Q: The target is an antibiotic biosynthesis monooxygenase from Bacteroidota, or possibly one domain of it: MFAAVYSFKVKEGRDDEFIKAWRELTQFIYSFEGSLGSRLHHEGNGTYLAYAQWPNEEVYDKAGDNLPDEADEWRTLMRDACISITTLHKLELIDDLLKDKPSKKADQ

The starting binder is a nanobody: QVQLQESGGGLVQAGGSLRLSCAASGNPYHLSLMGWYRQAPGKEREFVAAITRSGRTIYADSVKGRFTISRDNAKNTVYLQMNSLKPEDTAVYYCASDRWDYWGQGTQVTVSS

Predicted complex (target, then binder):
Amino acid sequence: MFAAVYSFKVKEGRDDEFIKAWRELTQFIYSFEGSLGSRLHHEGNGTYLAYAQWPNEEVYDKAGDNLPDEADEWRTLMRDACISITTLHKLELIDDLLKDKPSKKADQ
Amino acid sequence: QVQLQESGGGLVQAGGSLRLSCAASGNPYHLSLMGWYRQAPGKEREFVAAITRSGRTIYADSVKGRFTISRDNAKNTVYLQMNSLKPEDTAVYYCASDRWDYWGQGTQVTVSS
Repeated sequence: MFAAVYSFKVKEGRDDEFIKAWRELTQFIYSFEGSLGSRLHHEGNGTYLAYAQWPNEEVYDKAGDNLPDEADEWRTLMRDACISITTLHKLELIDDLLKDKPSKKADQ
Repeated sequence: QVQLQESGGGLVQAGGSLRLSCAASGNPYHLSLMGWYRQAPGKEREFVAAITRSGRTIYADSVKGRFTISRDNAKNTVYLQMNSLKPEDTAVYYCASDRWDYWGQGTQVTVSS
């Protein structure tokens, strides 16, 4: 299993717009490109990290050809909301000791 | 990896036109959505226009009706036709692919009043 870690530095006052665009784009990527899902984390001071999982690096590297045009509007909005976006890490999973995940519905 | 090379910038009077080009090479899977961003002095980089491999276009409101993005998929080249230029369009224009790690060096556009 392959993972990519991204860092997002978001323009002042655009955090909500960024989060929405990231969520919408990520759902398209999950539905159309074979992603295994992603998590978005707030690091503080307008900085966010995403951990994105893929079956392997080849599927990750070829992703983008199967997205519907609607996803490109969310990608454009997400990119415009950021000062910068950086791929920090490309990772191979060696061992997985995570517990089964509880629902976070109470946080809504 | 993708490499992006912009050209076609310059000095032009208000109301004039310029055509920017961006030649792309490298991983073809990372060239599906291509576009232009710009950065004026003292401002953050902002979206200008984008085009998909199928030819669908997206424009910032500030440039709709004045700028036209197009692409030649055989040459992996993207174009930005900029008409009715205003001093507010003065910026460095950057070509971008759908992977945000890939930017060109930029080309300067200066619109005098």

Where do they meet?

A: Mainly along an acidic, largely helical stretch of the target that includes Asp61, Asp65, Asp69, Asp72 and Glu73, and at a strand carrying Ile85 and Thr87. Numbering runs sequentially along each chain, without an antibody scheme. Every structure and binding outcome here comes from computation rather than experiment.

Q: The starting design is the current lead. What happens with binder edits asparagine 27 to tyrosine and leucine 33 to lysine in CDR1, plus arginine 56 to tyrosine in CDR2?

A: Predicted affinity falls sharply. In the current lead, Asn27 hydrogen-bonds to target Asp61, Leu33 rests against target Asp72 and Arg75, and Arg56 forms a salt bridge with target Glu73. The variant cannot be placed reliably, so contacts cannot single out a culprit.

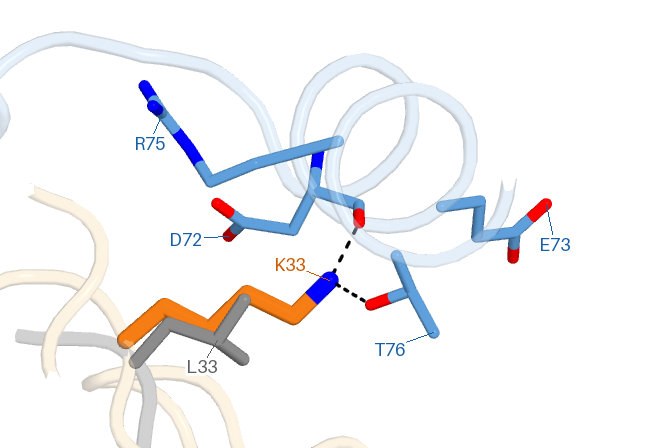
Leucine 33 to lysine is shown with the old side chain gray, the new one orange, and target Asp72, Glu73, Arg75 and Thr76 blue. In every panel, a dashed line is a polar contact in that particular model; some don't hold up in repeat predictions, and the text doesn't count them.

Q: What about serine 32 to arginine, threonine 52 to arginine and tryptophan 100 to phenylalanine, one in each CDR?

A: Predicted affinity increases, and this becomes the current lead. Arg32 replaces a hydrogen bond to target Asp65 with a salt bridge and also bonds to the neighbouring backbone. Where Thr52 only leaned on target Asp72, Arg52 pairs with both Asp69 and Asp72. Phe100 keeps contact with target Met78 and Ile85, trading Tyr6 for Arg75 and Arg79. Complementary charge plausibly outweighs some contacts lost elsewhere, though no edit is isolated.

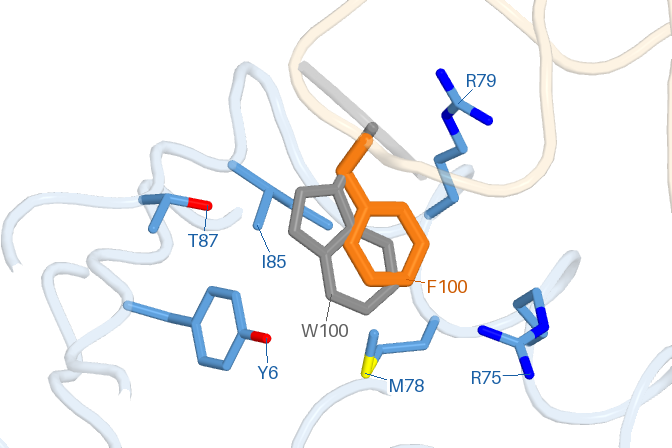
Tryptophan 100 to phenylalanine is shown among target Tyr6, Arg75, Met78, Arg79 and Ile85.

Q: And leucine 33 to isoleucine?

A: This variant is predicted to bind more weakly. The side chain's contact shifts from target Asp72 to Arg75, and binder Arg52 loses its hydrogen bond to the backbone of target Asp69. Branching closer to the main chain may fit this spot less well.

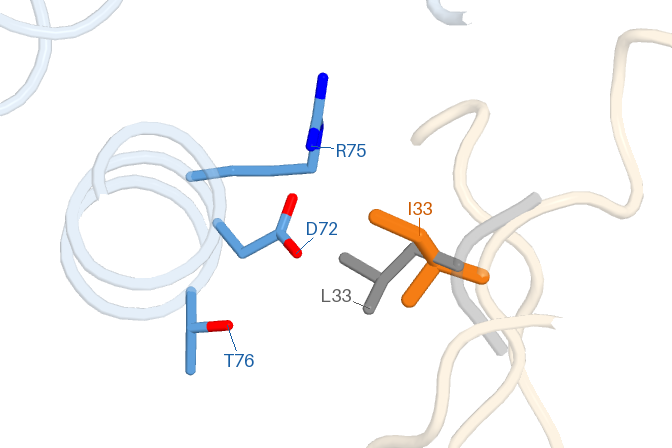
Leucine 33 to isoleucine appears beside target Asp72, Arg75 and Thr76.

Q: How do tyrosine 29 to glutamate and arginine 32 to asparagine fare in CDR1?

A: Predicted binding is much weaker. Tyr29 lies against target Lys62, which Glu29 hardly reaches. Asn32 hydrogen-bonds to target Asp65 but cannot keep the salt bridge, and binder Asn27 and His30 lose bonds to target Asp61. Making the loop more negative probably suits this acidic surface poorly.

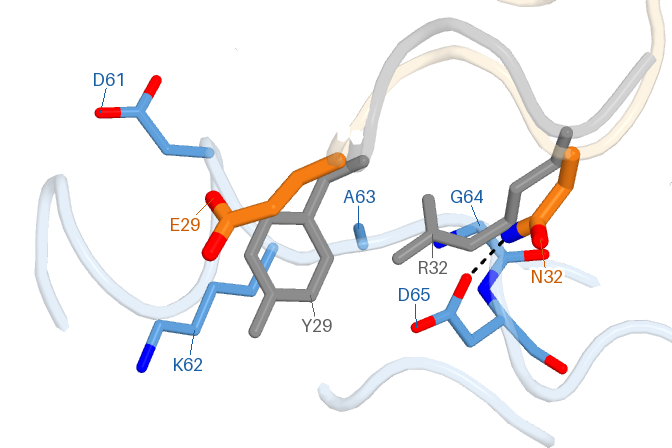
Tyrosine 29 to glutamate and arginine 32 to asparagine are shown along target Asp61 through Asp65.

Q: What does leucine 33 to threonine do?

A: It is predicted to destabilize the complex greatly. The smaller, polar threonine only grazes target Asp72, where leucine sits snugly, and binder Arg52 again loses its bond to the target Asp69 backbone. Together with isoleucine, this suggests that leucine's reach and shape both matter.

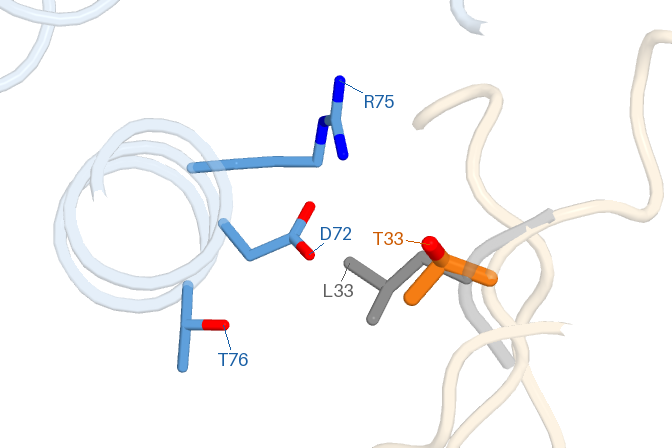
Leucine 33 to threonine is drawn with target Asp72, Arg75 and Thr76.

Q: And tyrosine 29 to leucine?

A: Predicted affinity decreases steeply. Leucine still touches target Lys62, but binder Asn27 loses its hydrogen bond to target Asp61. The aromatic ring may help position CDR1, although such a small change in contacts hardly explains so large a drop.

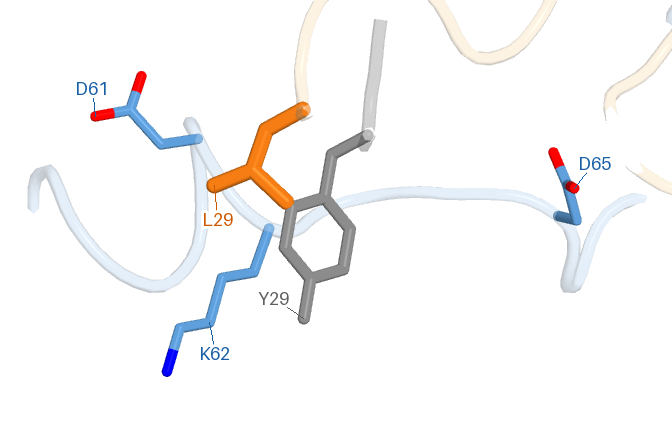
Tyrosine 29 to leucine appears near target Asp61, Lys62 and Asp65.

Q: What about asparagine 27 to arginine and histidine 30 to tyrosine, with aspartate 101 to lysine in CDR3?

A: Predicted binding is far weaker, and no dependable pose emerges. In the current lead, Asn27 and His30 hydrogen-bond to target Asp61, and Asp101 to target Thr87. Larger replacements may spoil the geometry of those bonds, so adding positive charge is apparently not enough.

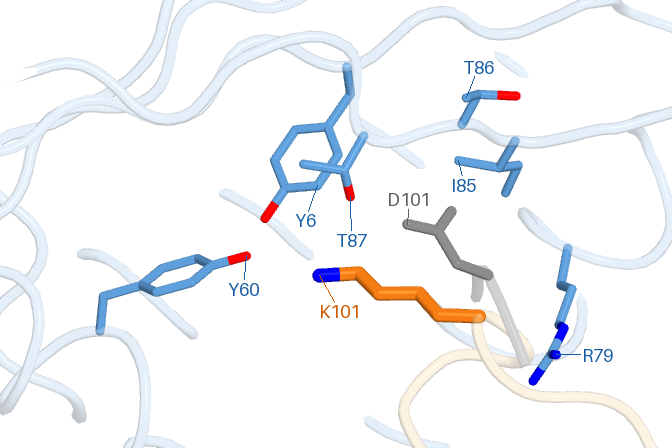
Aspartate 101 to lysine is shown near target Ile85, Thr86 and Thr87, with the variant laid onto the current lead's pose.

Q: Suppose the edits are asparagine 27 to glycine, isoleucine 58 to threonine and tyrosine 102 to arginine?

A: Predicted affinity falls a long way. Glycine lacks the side chain that bonds to target Asp61, and threonine shrinks a CDR2 residue lying across target Asp72 and Glu73. Tyr102, in CDR3, only brushes target Arg79 to begin with. The variant's placement is uncertain, leaving the cause unresolved.

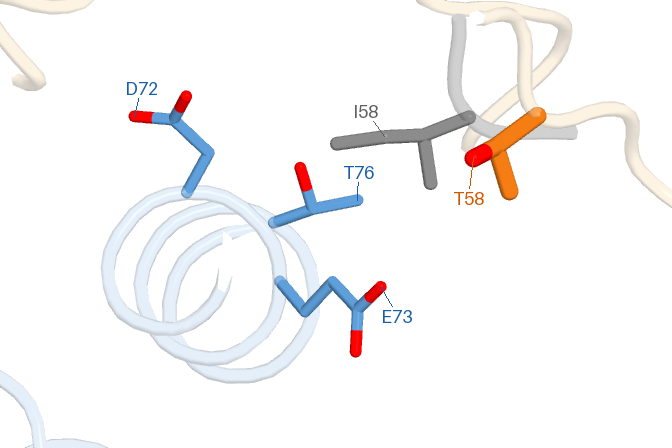
Isoleucine 58 to threonine is drawn beside target Asp72, Glu73 and Thr76.

Q: What does serine 54 to lysine do in CDR2?

A: The variant is predicted to bind more tightly and becomes the current lead. Neither side chain holds a lasting contact with the target, though binder Arg52 moves its hydrogen bond from the backbone of target Asp69 to that of Leu67. The contacts offer no clear explanation; longer-range attraction to the acidic surface is one possibility.

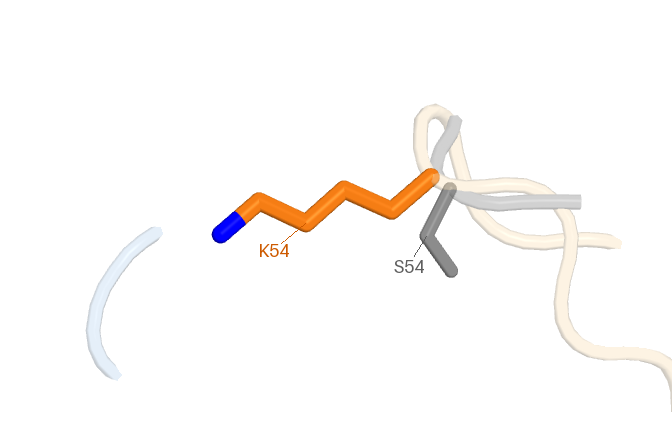
Serine 54 to lysine is shown with no target residue close enough to draw.

Q: How about arginine 56 to tyrosine with phenylalanine 100 to valine?

A: Predicted affinity rises, and both edits join the current lead. Tyr56 gives up arginine's salt bridge, now with target Asp69, but lies against Asp69 and Glu73 and hydrogen-bonds to the latter. Val100 keeps only target Ile85 from phenylalanine's broader contacts. Tyrosine's fit may compensate, or a compact valine may sit more comfortably; their contributions cannot be separated.

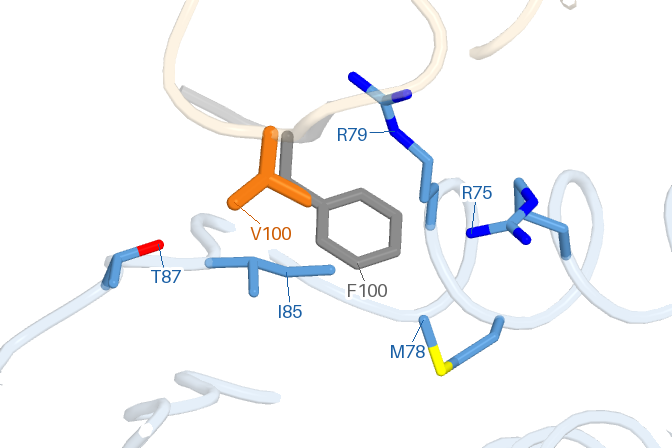
Phenylalanine 100 to valine appears among target Arg75, Met78, Arg79, Ile85 and Thr87.

Q: What follows from arginine 32 to histidine, tyrosine 56 to glycine and serine 97 to glycine?

A: Together they are predicted to destabilize the complex substantially. Arg32's salt bridge, which in the current lead goes to target Asp72, becomes a hydrogen bond, and Gly56 loses hold of target Asp69 and Glu73. Gly97 in CDR3 preserves the backbone bond to target Arg79, although the glycines may also loosen their loops.

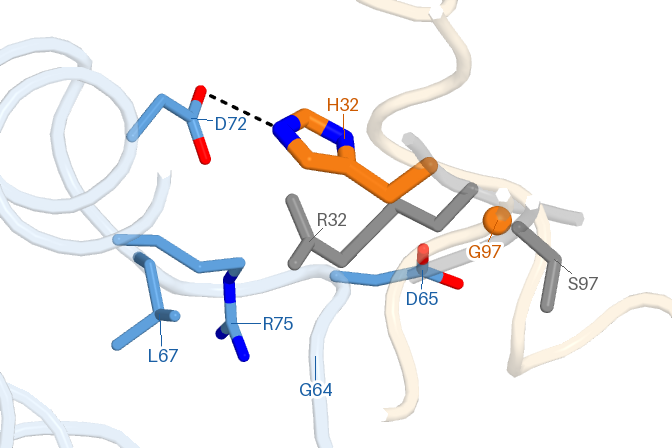
Arginine 32 to histidine and serine 97 to glycine are shown with target Gly64, Asp65, Asp72 and Arg75.

Q: And asparagine 27 to glycine, valine 100 to isoleucine and aspartate 101 to asparagine?

A: Predicted affinity decreases greatly. The original residues engage target Asp61, Ile85 and Thr87, respectively. Disturbing CDR1 and CDR3 together may be too much, even with conservative CDR3 edits, but there is no trustworthy pose to confirm that.

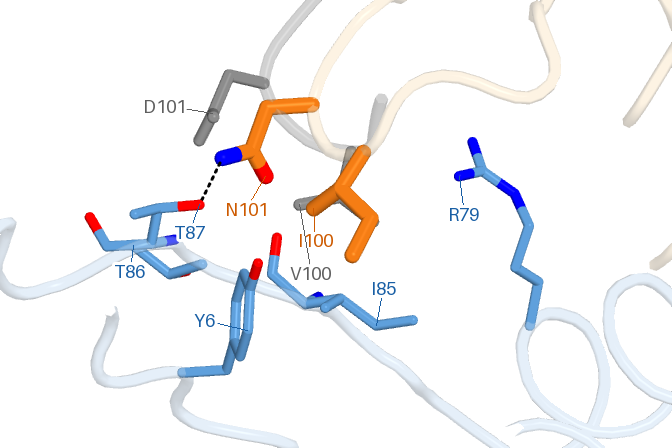
Valine 100 to isoleucine and aspartate 101 to asparagine appear near target Tyr6, Arg79, Ile85 and Thr87.

Q: What about arginine 32 to glutamine with arginine 52 to tyrosine?

A: This variant is predicted to bind far more weakly, and its position on the target is unclear. In the current lead, both arginines pair with target Asp72, and Arg52 also pairs with target Asp69. Neutral replacements cannot supply those salt bridges, which probably contributes.

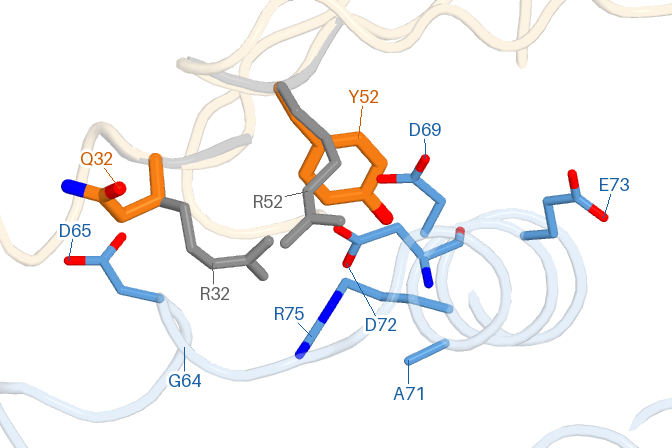
Arginine 32 to glutamine and arginine 52 to tyrosine are overlaid on the current lead's pose near target Asp65, Asp69 and Asp72.

Q: And arginine 52 to phenylalanine alone?

A: Predicted affinity falls sharply, with no convincing bound arrangement. Phenylalanine can reproduce neither the salt bridges nor the hydrogen bond to the backbone of target Leu67. A rigid, nonpolar ring seems poorly suited to a place between carboxylates.

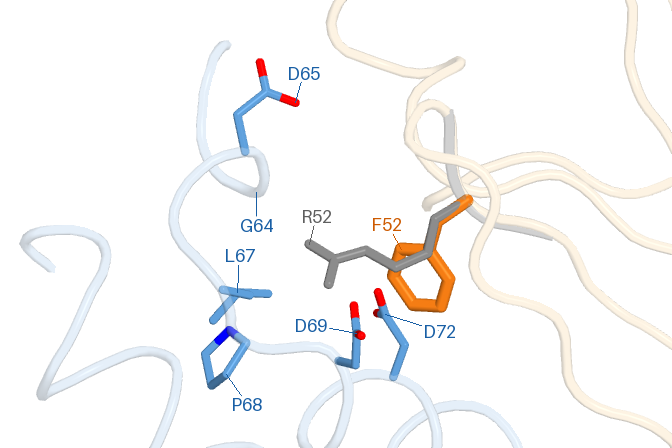
Arginine 52 to phenylalanine is overlaid on the current lead's pose beside target Leu67, Asp69 and Asp72.

Q: What happens with arginine 32 to serine, arginine 52 to serine and lysine 54 to serine?

A: Predicted binding is weaker. The arginines' salt bridges disappear, though Ser32 hydrogen-bonds to target Gly64 and Asp65. Ser52 scarcely reaches target Asp72, and binder position 54 stays peripheral. The loss is milder than with phenylalanine at 52, suggesting that a ring there costs more than the missing charge alone.

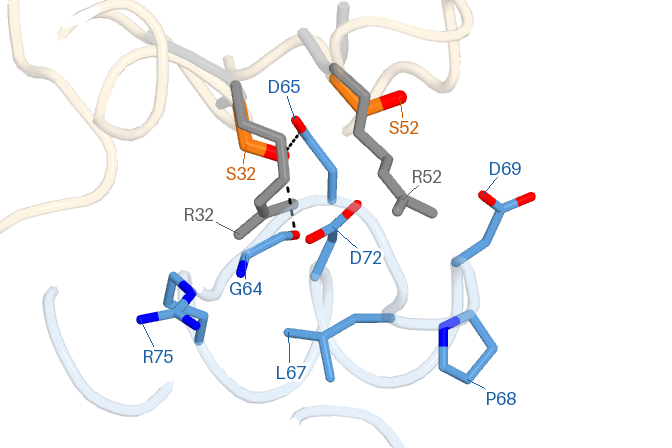
Arginine 32 to serine and arginine 52 to serine are drawn with target Gly64, Asp65, Asp69 and Asp72.

Q: What does arginine 99 to glutamate do in CDR3?

A: Predicted affinity decreases markedly. Arg99 hydrogen-bonds to the backbone of target Tyr60, Asp61 and Ala63, whereas Glu99 merely skims target Arg79. Binder His30 also loses its bond to the target Asp61 backbone. Glutamate cannot donate hydrogen bonds to backbone carbonyls, which likely explains much of the loss.

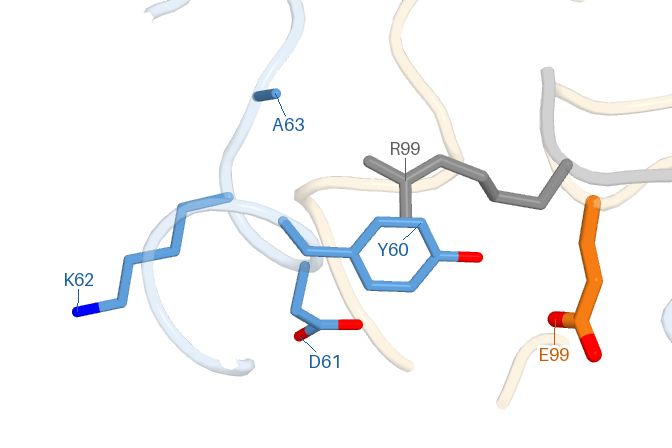
Arginine 99 to glutamate appears beside target Tyr60, Asp61, Lys62 and Ala63.

Q: And arginine 52 to tyrosine by itself?

A: Predicted binding is much weaker, even with binder Arg32 retained, and the pose is unresolved. Tyrosine's hydroxyl apparently cannot stand in for arginine's charged group between target Asp69 and Asp72, and its ring may fit as poorly as phenylalanine's.

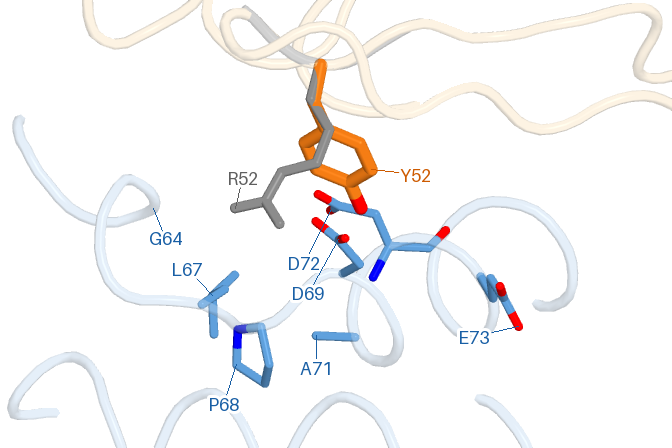
Arginine 52 to tyrosine is overlaid on the current lead's pose near target Leu67, Asp69 and Asp72.

Q: Which design comes out best overall?

A: The current lead, whose predicted binding is far stronger than the starting design's and whose interface is modelled with confidence. It carries serine 32 to arginine, threonine 52 to arginine, serine 54 to lysine, arginine 56 to tyrosine and tryptophan 100 to valine.

Its sequence is: QVQLQESGGGLVQAGGSLRLSCAASGNPYHLRLMGWYRQAPGKEREFVAAIRRKGYTIYADSVKGRFTISRDNAKNTVYLQMNSLKPEDTAVYYCASDRVDYWGQGTQVTVSS

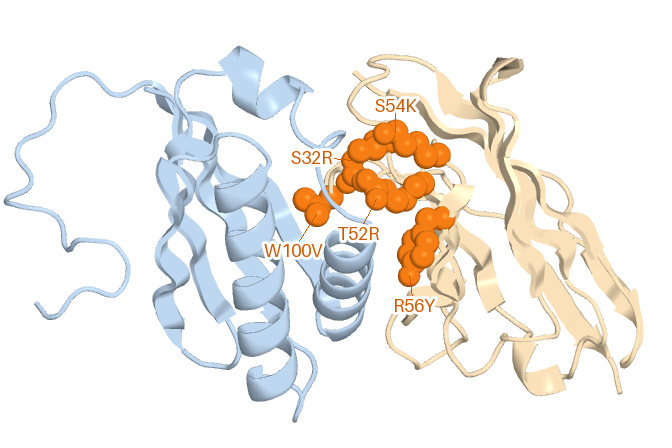
The whole complex shows the target in pale blue and the binder in pale orange, with side chains that differ from the start as orange spheres.

Q: So what does this target want from a binder?

A: The predictions favor well-placed arginines: binder Arg52 between target Asp69 and Asp72, Arg99 against the target backbone around Asp61, and probably Arg32, although it is never edited alone. Binder Lys54 helps without a steady contact.

Around those charges, they favor an aromatic Tyr29 against target Lys62 and the shape of Leu33 against target Asp72. With less certainty, because the evidence comes from combined edits, they favor hydrogen bonding from Asn27 and His30 to target Asp61 and from Asp101 to target Thr87. The same caution applies to Tyr56 and Ile58 covering the target helix, and to a hydrophobic residue such as Val100 on target Ile85.

On the binder, the predictions argue against aromatic rings at 52, glutamate at 99, beta-branched residues at 33 and giving up the ring at 29. Even on this acidic site, they favor added positive charge only where it leaves the key packing and hydrogen bonds in place.